# Designing a minibinder against a smoothelin-like protein

Our target was a smoothelin-like protein from Lophotrochozoa, possibly just one domain of it.

Target sequence: MNSDTVLFCCSFLASKRSGAASAKEIMLHWCQVMTKGYPHVEVKNFGSSWADGMAFCALIHHFYPDAFDFSTLKPENRRANFELAFKTAEELGNVAPLLEMEDLLRTKVPDWKCIFTQIQLYYRRFQLEQGANANKPPVGLHPSAPPPNPEGSSA

Starting binder: QESSETIEILLILLEEILENKKDYSKNPPSRDQLLKVLRRLRKILPKENEEGAKMIDKIVEKVFYKQ

This is the structural model for those sequences.
Amino acid sequence: MNSDTVLFCCSFLASKRSGAASAKEIMLHWCQVMTKGYPHVEVKNFGSSWADGMAFCALIHHFYPDAFDFSTLKPENRRANFELAFKTAEELGNVAPLLEMEDLLRTKVPDWKCIFTQIQLYYRRFQLEQGANANKPPVGLHPSAPPPNPEGSSA
Amino acid sequence: QESSETIEILLILLEEILENKKDYSKNPPSRDQLLKVLRRLRKILPKENEEGAKMIDKIVEKVFYKQ
């Protein structure tokens, strides 16, 4: 267990007194930073902001910019957007989809707790495991290759 | 497969979130969505992690128990 993981766990336990609201605010800010500059994407919550799948695509594209062309995506193509994001995150990021496609398509606004749980898994994989360095060099020079382990992720 | 630490942190957060929600019986589709997420978390939890499995079972019962 590396020191960054321990510090995050300790900070997280301390924030338990302020509750899940603090963790929700931290994760929302992270999503906003990661998706800044993406057209048609404005992350305000863990519900309606994710309903058309564009926010998922933007978040994943931030970490895998060569995986697909974001400029071709349209908010009305919900199924295609969700499928692209979840497939890309799984194939390139080794992050399993936790959300059922039919549930997302059936509801206008998915349950925020379910969205939040999926986003937490992305955060830990992409921010904590792959991006421990804020100034990380480009990774994923080959879209099918797993990212290299940063030296600091060794435990 | 996901690390035990990652899954356990997700479950701690989820359990705390659910403490602020009083009644899932009034929203069966939301309950069903959450149960599916918990089942998928179970699948990626390391097989030997009995603590994580107990946490998942506790959350599942909380979702049903509050009806």

Every structure here came from a computer model, and every effect on binding was predicted by evaluating those modelled interfaces, not measured.

## Round 1: L10F

We began in the binder's first helix with L10F. The leucine there rested against the target's Q120 and L121.

The result was a predicted loss, so leucine stayed. Phenylalanine kept Q120 but lost L121, and the binder's T6 gave up its hydrogen bond to the target's R124. The rigid ring probably fitted less well and disturbed its neighbors.

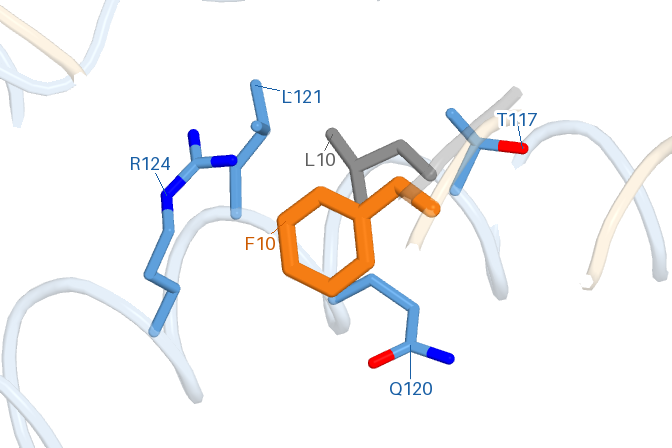
L10F beside target T117, Q120, L121 and R124, with the old side chain in gray, the new one in orange and the target's residues in blue. Dashes in these pictures mark polar contacts in a single prediction; a bond that most other predictions lack is treated as absent in the text.

## Round 2: L13N

One turn along the helix came L13N. This leucine touched the target's F12, F116 and Q120.

Here we had a predicted gain, and L13N entered the working design. Asparagine left the aromatic residues and hydrogen-bonded to Q120. The binder's L10 also reached target T117, although its Y24 lost hold of target K113. Perhaps this spot suited a polar group better than its hydrophobic neighbors suggested, or the helix simply settled more comfortably.

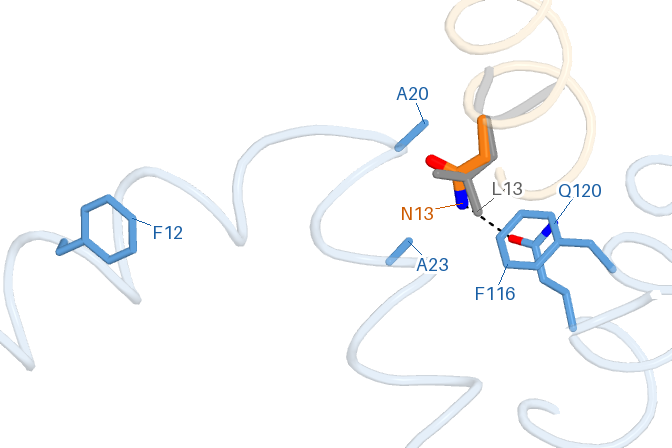
L13N with target F12, A20, A23, F116 and Q120.

## Round 3: E5L

Next was E5L, also in the first helix. In the working design, this glutamate formed a salt bridge with the target's R124.

The change brought a large predicted loss and was dropped. The binder shifted, and the leucine lay against target C9 instead. Binder E2 lost target L121 and R125, while T6 lost its hydrogen bond to R124. Salt bridges that formed elsewhere did not compensate, which suggests that the glutamate helped hold this end of the helix in place.

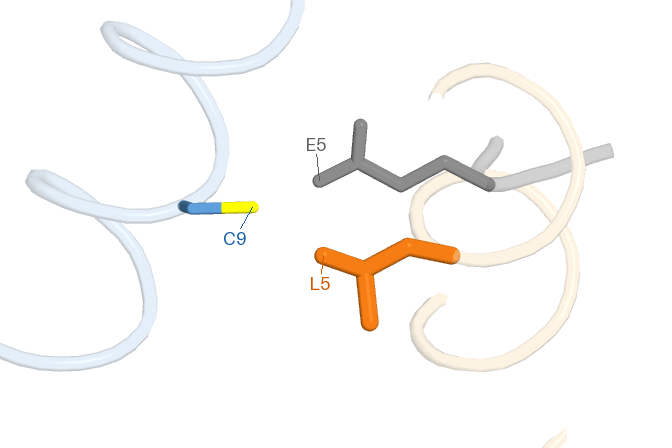
E5L near target C9, with the old binder superimposed on the new pose.

## Round 4: V37S

Over in the binder's third helix, V37S replaced a valine nestled among the target's L98, C114 and T117.

That meant a large predicted loss, and valine remained. The model could not place this variant on the target with confidence, so we had no reliable contacts to read. Presumably serine was too small and polar to fill a largely hydrophobic site.

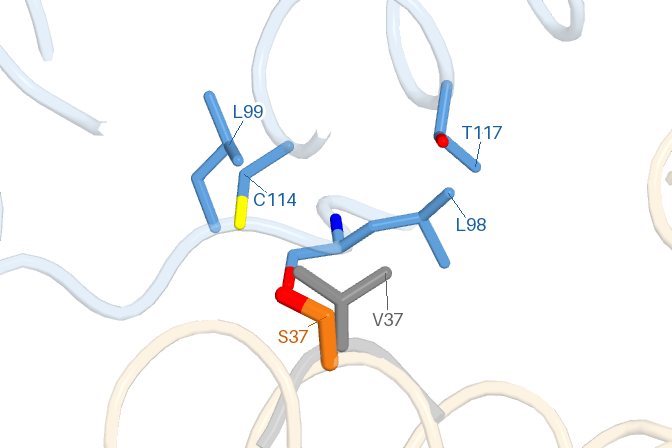
V37S overlaid on the earlier design's pose, with target L98, L99, C114 and T117.

## Round 5: L18E

Back in the first helix, L18E put a glutamate where leucine had leaned against the target's K113.

We saw a large predicted loss and kept the leucine. You might have expected a salt bridge, but the binder adopted a different pose, and the glutamate made no lasting contact with the target. Lysine has a long hydrocarbon stem, and a nonpolar partner for that stem may have mattered more here than an opposite charge.

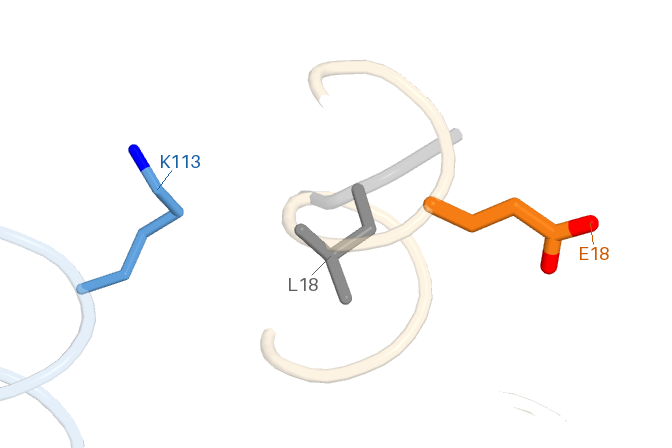
L18E with target K113.

## Round 6: S30D

S30D took us to the loop before the binder's third helix. The serine touched the target's D111 and hydrogen-bonded to it.

A predicted gain followed, and S30D joined L13N in the working design. Aspartate stayed against D111, with a backbone hydrogen bond, and added a salt bridge to target R106. Nearby, binder N27 met target W112 and made a backbone hydrogen bond with K113, while P29 also reached K113. The binder's K36 no longer sat near the like charge of R106. The new charge pair likely helped seat the whole loop.

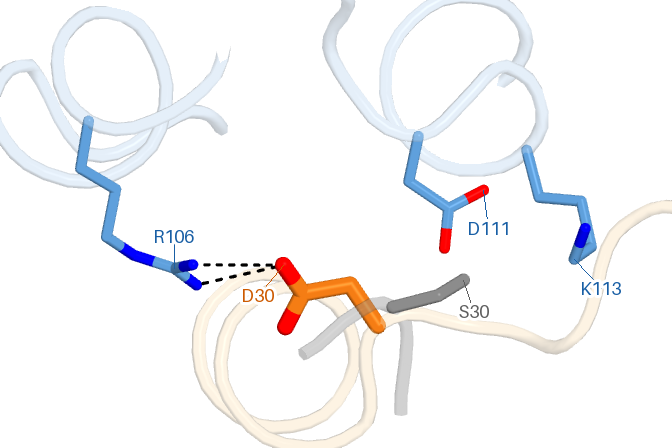
S30D with target R106, D111 and K113.

## Round 7: V37T

With V37T, we returned to the binder valine among target L98, C114 and T117. Threonine has nearly the same shape, with a hydroxyl replacing one methyl.

This was a predicted loss, and it went no further. Threonine retained C114 and T117, but traded packing against L98 for a hydrogen bond to its backbone. The salt bridge from binder D30 to target R106 also disappeared. Apparently the site wanted valine's nonpolar surface as well as its shape.

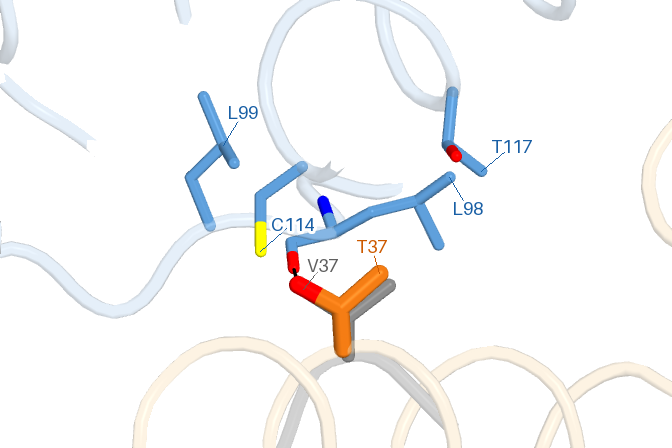
V37T with target L98, L99, C114 and T117.

## Round 8: L34F

L34F lay one turn earlier in the third helix, where the leucine sat against the target's C114.

The working design held on to its leucine, because this change gave a large predicted loss. Phenylalanine touched both C114 and K113, and some packing appeared elsewhere. But binder I17 and N27 lost interactions with target K113, and D23 lost its hydrogen bond to target W112. The ring probably crowded an already well-fitted region.

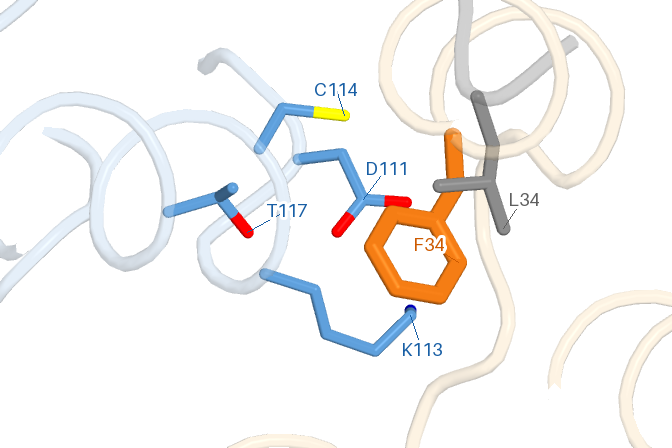
L34F with target D111, K113, C114 and T117.

## Round 9: K36R

Then came K36R in the same helix. The lysine lay against the target's E100 and D103, forming a salt bridge with D103.

The prediction was essentially unchanged, so we kept lysine. Arginine preserved those interactions, though it came near the positive charge of target R106. Either basic side chain seemed able to serve this acidic patch.

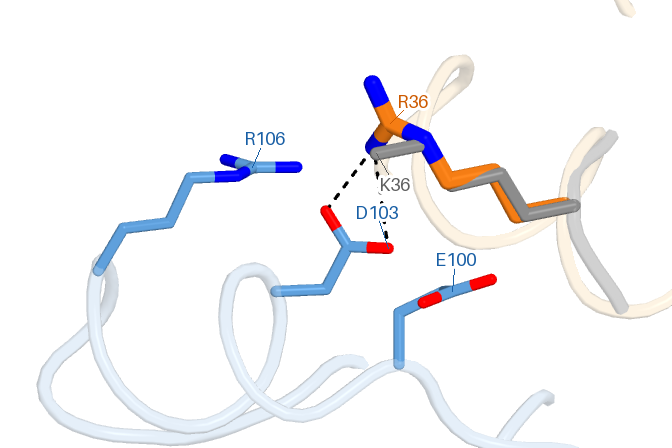
K36R with target E100, D103 and R106.

## Round 10: N13Y

N13Y revisited the binder asparagine from round 2, which touched and hydrogen-bonded to the target's Q120.

There was no clear predicted gain or loss, and asparagine stayed. Tyrosine lacked the hydrogen bond but still touched Q120, and it extended to target A20 and A23. Binder I17 reached A20 too. So that hydrogen bond looked replaceable, perhaps by extra packing, and the position had room for quite different side chains with polar tips.

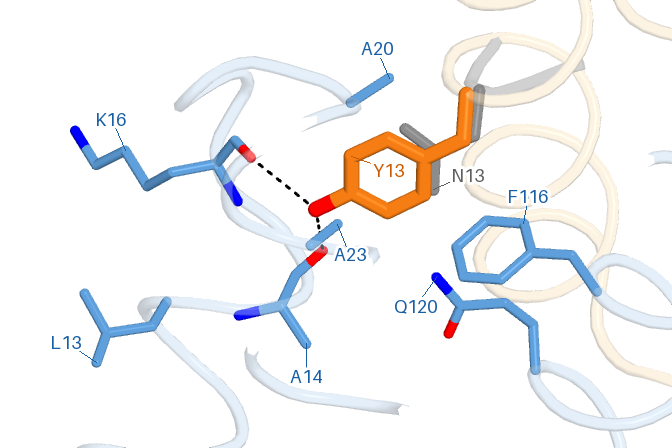
N13Y with target L13, A14, K16, A20, A23, F116 and Q120.

## Round 11: T6I

Near the start of the first helix, T6I replaced a threonine that lay against the target's R124 and hydrogen-bonded to it.

We set this one aside after a predicted loss. Isoleucine touched R124 and E129 but had no hydroxyl to offer, and the salt bridge from binder E5 to R124 went as well. As in round 3, this arginine appeared to prefer polar partners.

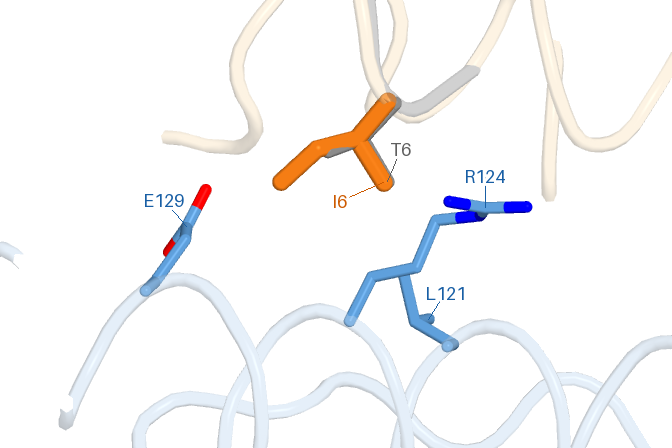
T6I with target L121, R124 and E129.

## Round 12: R40I

R40I was in the third helix. The arginine hydrogen-bonded to the backbone of target P97, touched L98 and E100, and made a salt bridge with E100.

The prediction came out about level, leaving the working design as it was. Isoleucine kept only the contact with L98. However, binder K36 picked up a salt bridge to E100, which may explain why so much polar bonding could go at so little cost.

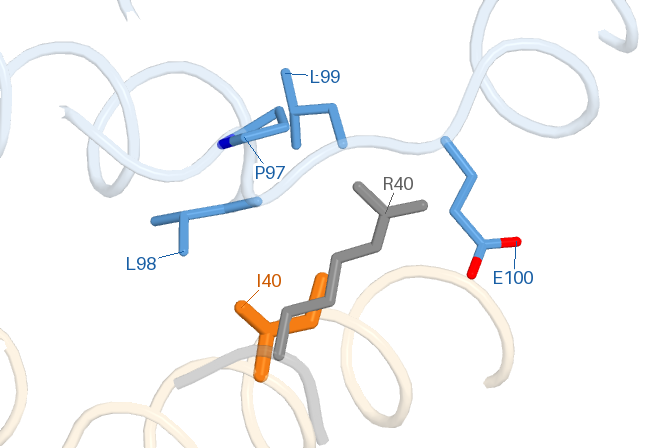
R40I with target P97, L98, L99 and E100.

## Round 13: E2K

At the binder's N-terminal end, E2K reversed a charge. The glutamate touched target L121 and paired with R125, but also sat near the negatively charged E129.

The reversal produced a predicted loss and was not kept. Lysine found no stable partner on the target, and binder E5 lost its salt bridge to target R124. Attraction to the arginines probably counted for more than repulsion from E129.

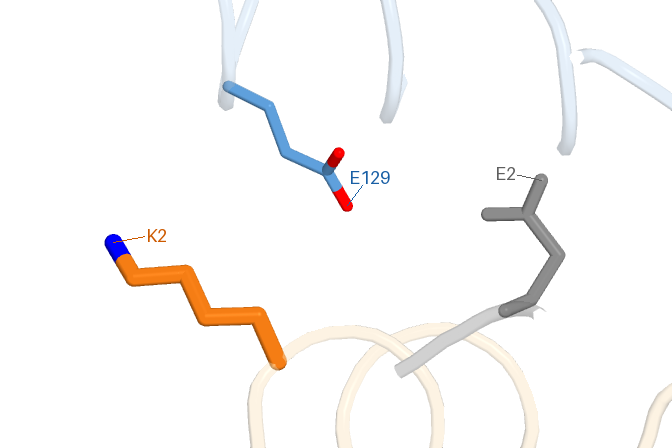
E2K and target E129, with the old binder superimposed on the new pose.

## Round 14: V37F

V37F put a larger hydrophobic residue in place of the binder valine that met target L98, C114 and T117.

The outcome was a large predicted loss, so valine stayed. Phenylalanine kept all those partners and added L99, so the contacts alone did not explain the result. Taken with serine and threonine, it suggested a snug nonpolar site with little room for a ring.

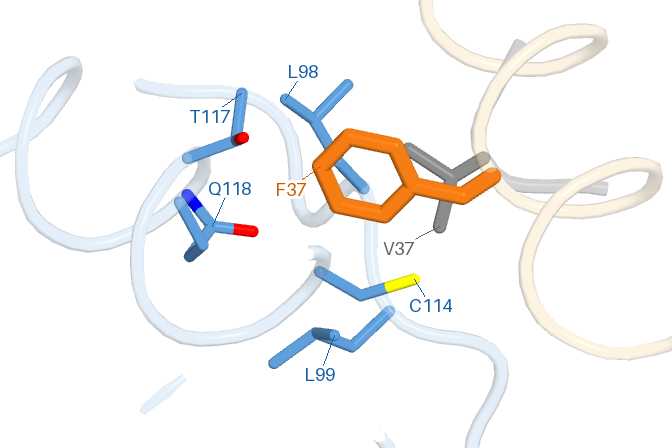
V37F with target L98, L99, C114, T117 and Q118.

## Round 15: P28I

P28I altered the loop between the binder's second and third helices, where the proline only grazed the target's K113.

It registered a predicted loss, and proline was retained. Isoleucine made no consistent target contact, while binder D23 came away from target W112, and L10 from T117. Proline restricts the backbone, so its contribution may have been to shape the loop and position other residues.

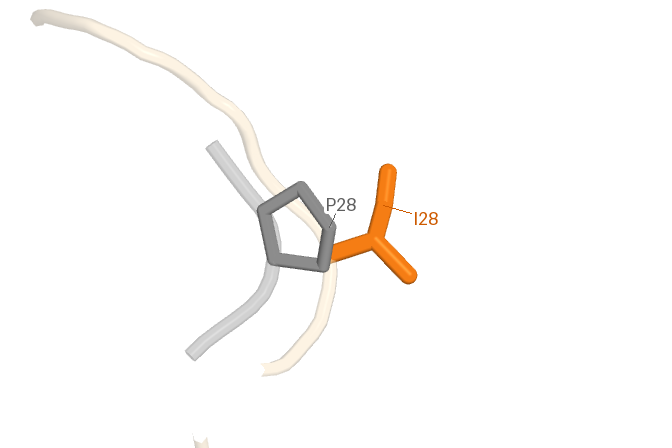
Close-up of the binder at P28I, with no target residue near enough to draw.

## Round 16: E2R

E2R replaced the same binder glutamate as in round 13, the one touching target L121, paired with R125 and close to E129.

This gave a predicted loss, and glutamate remained. The binder shifted, the arginine did not settle against the target, and binder E5 again lost its salt bridge to target R124. Both basic replacements thus pointed to a preference for negative charge here.

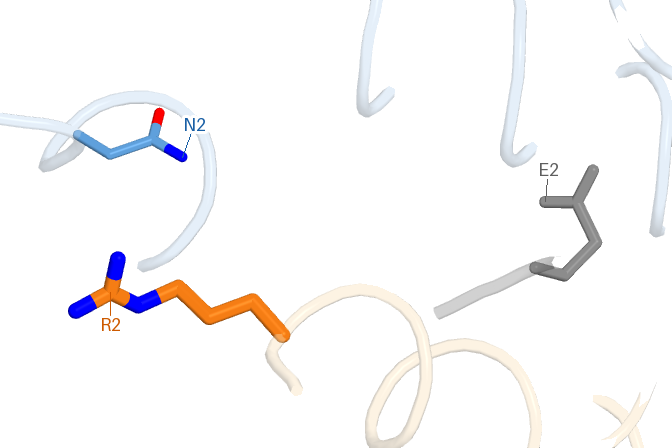
E2R and target N2, with the old binder superimposed on the new pose.

## The resulting design

The best design carried L13N and S30D. Together they gave a large predicted gain over the start, with a confidently modelled interface.

Final binder: QESSETIEILLINLEEILENKKDYSKNPPDRDQLLKVLRRLRKILPKENEEGAKMIDKIVEKVFYKQ

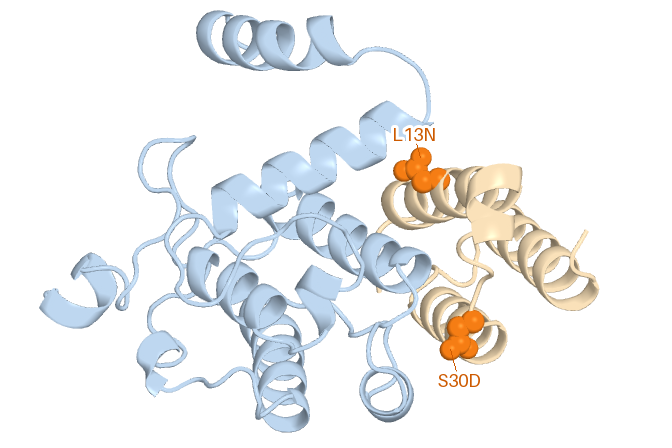
The whole final complex, with the target in pale blue, the binder in pale orange and side chains that differ from the start as orange spheres.

## What this target wants from a binder

So what should you take home? The predictions favored closely fitted nonpolar side chains at the center: binder V37 among target L98, C114 and T117, L34 against C114, L18 against K113, and L10 beside Q120 and L121. They argued against phenylalanine at 10, 34 or 37, a hydroxyl at 37, and glutamate at 18.

Around that center, they favored acidic and polar partners for the target's arginines: binder E2 for R125, E5 and T6 for R124, and D30 for R106. Positive charge at 2 and hydrophobic replacements at 5 or 6 were predicted to weaken binding. Proline at 28 was also preferred, probably for the shape of the loop.

Elsewhere the predictions allowed some freedom: asparagine or tyrosine at binder position 13, lysine or arginine at 36, and arginine or isoleucine at 40. Throughout, they favored side chains that suited their own site while leaving their neighbors' interactions in place.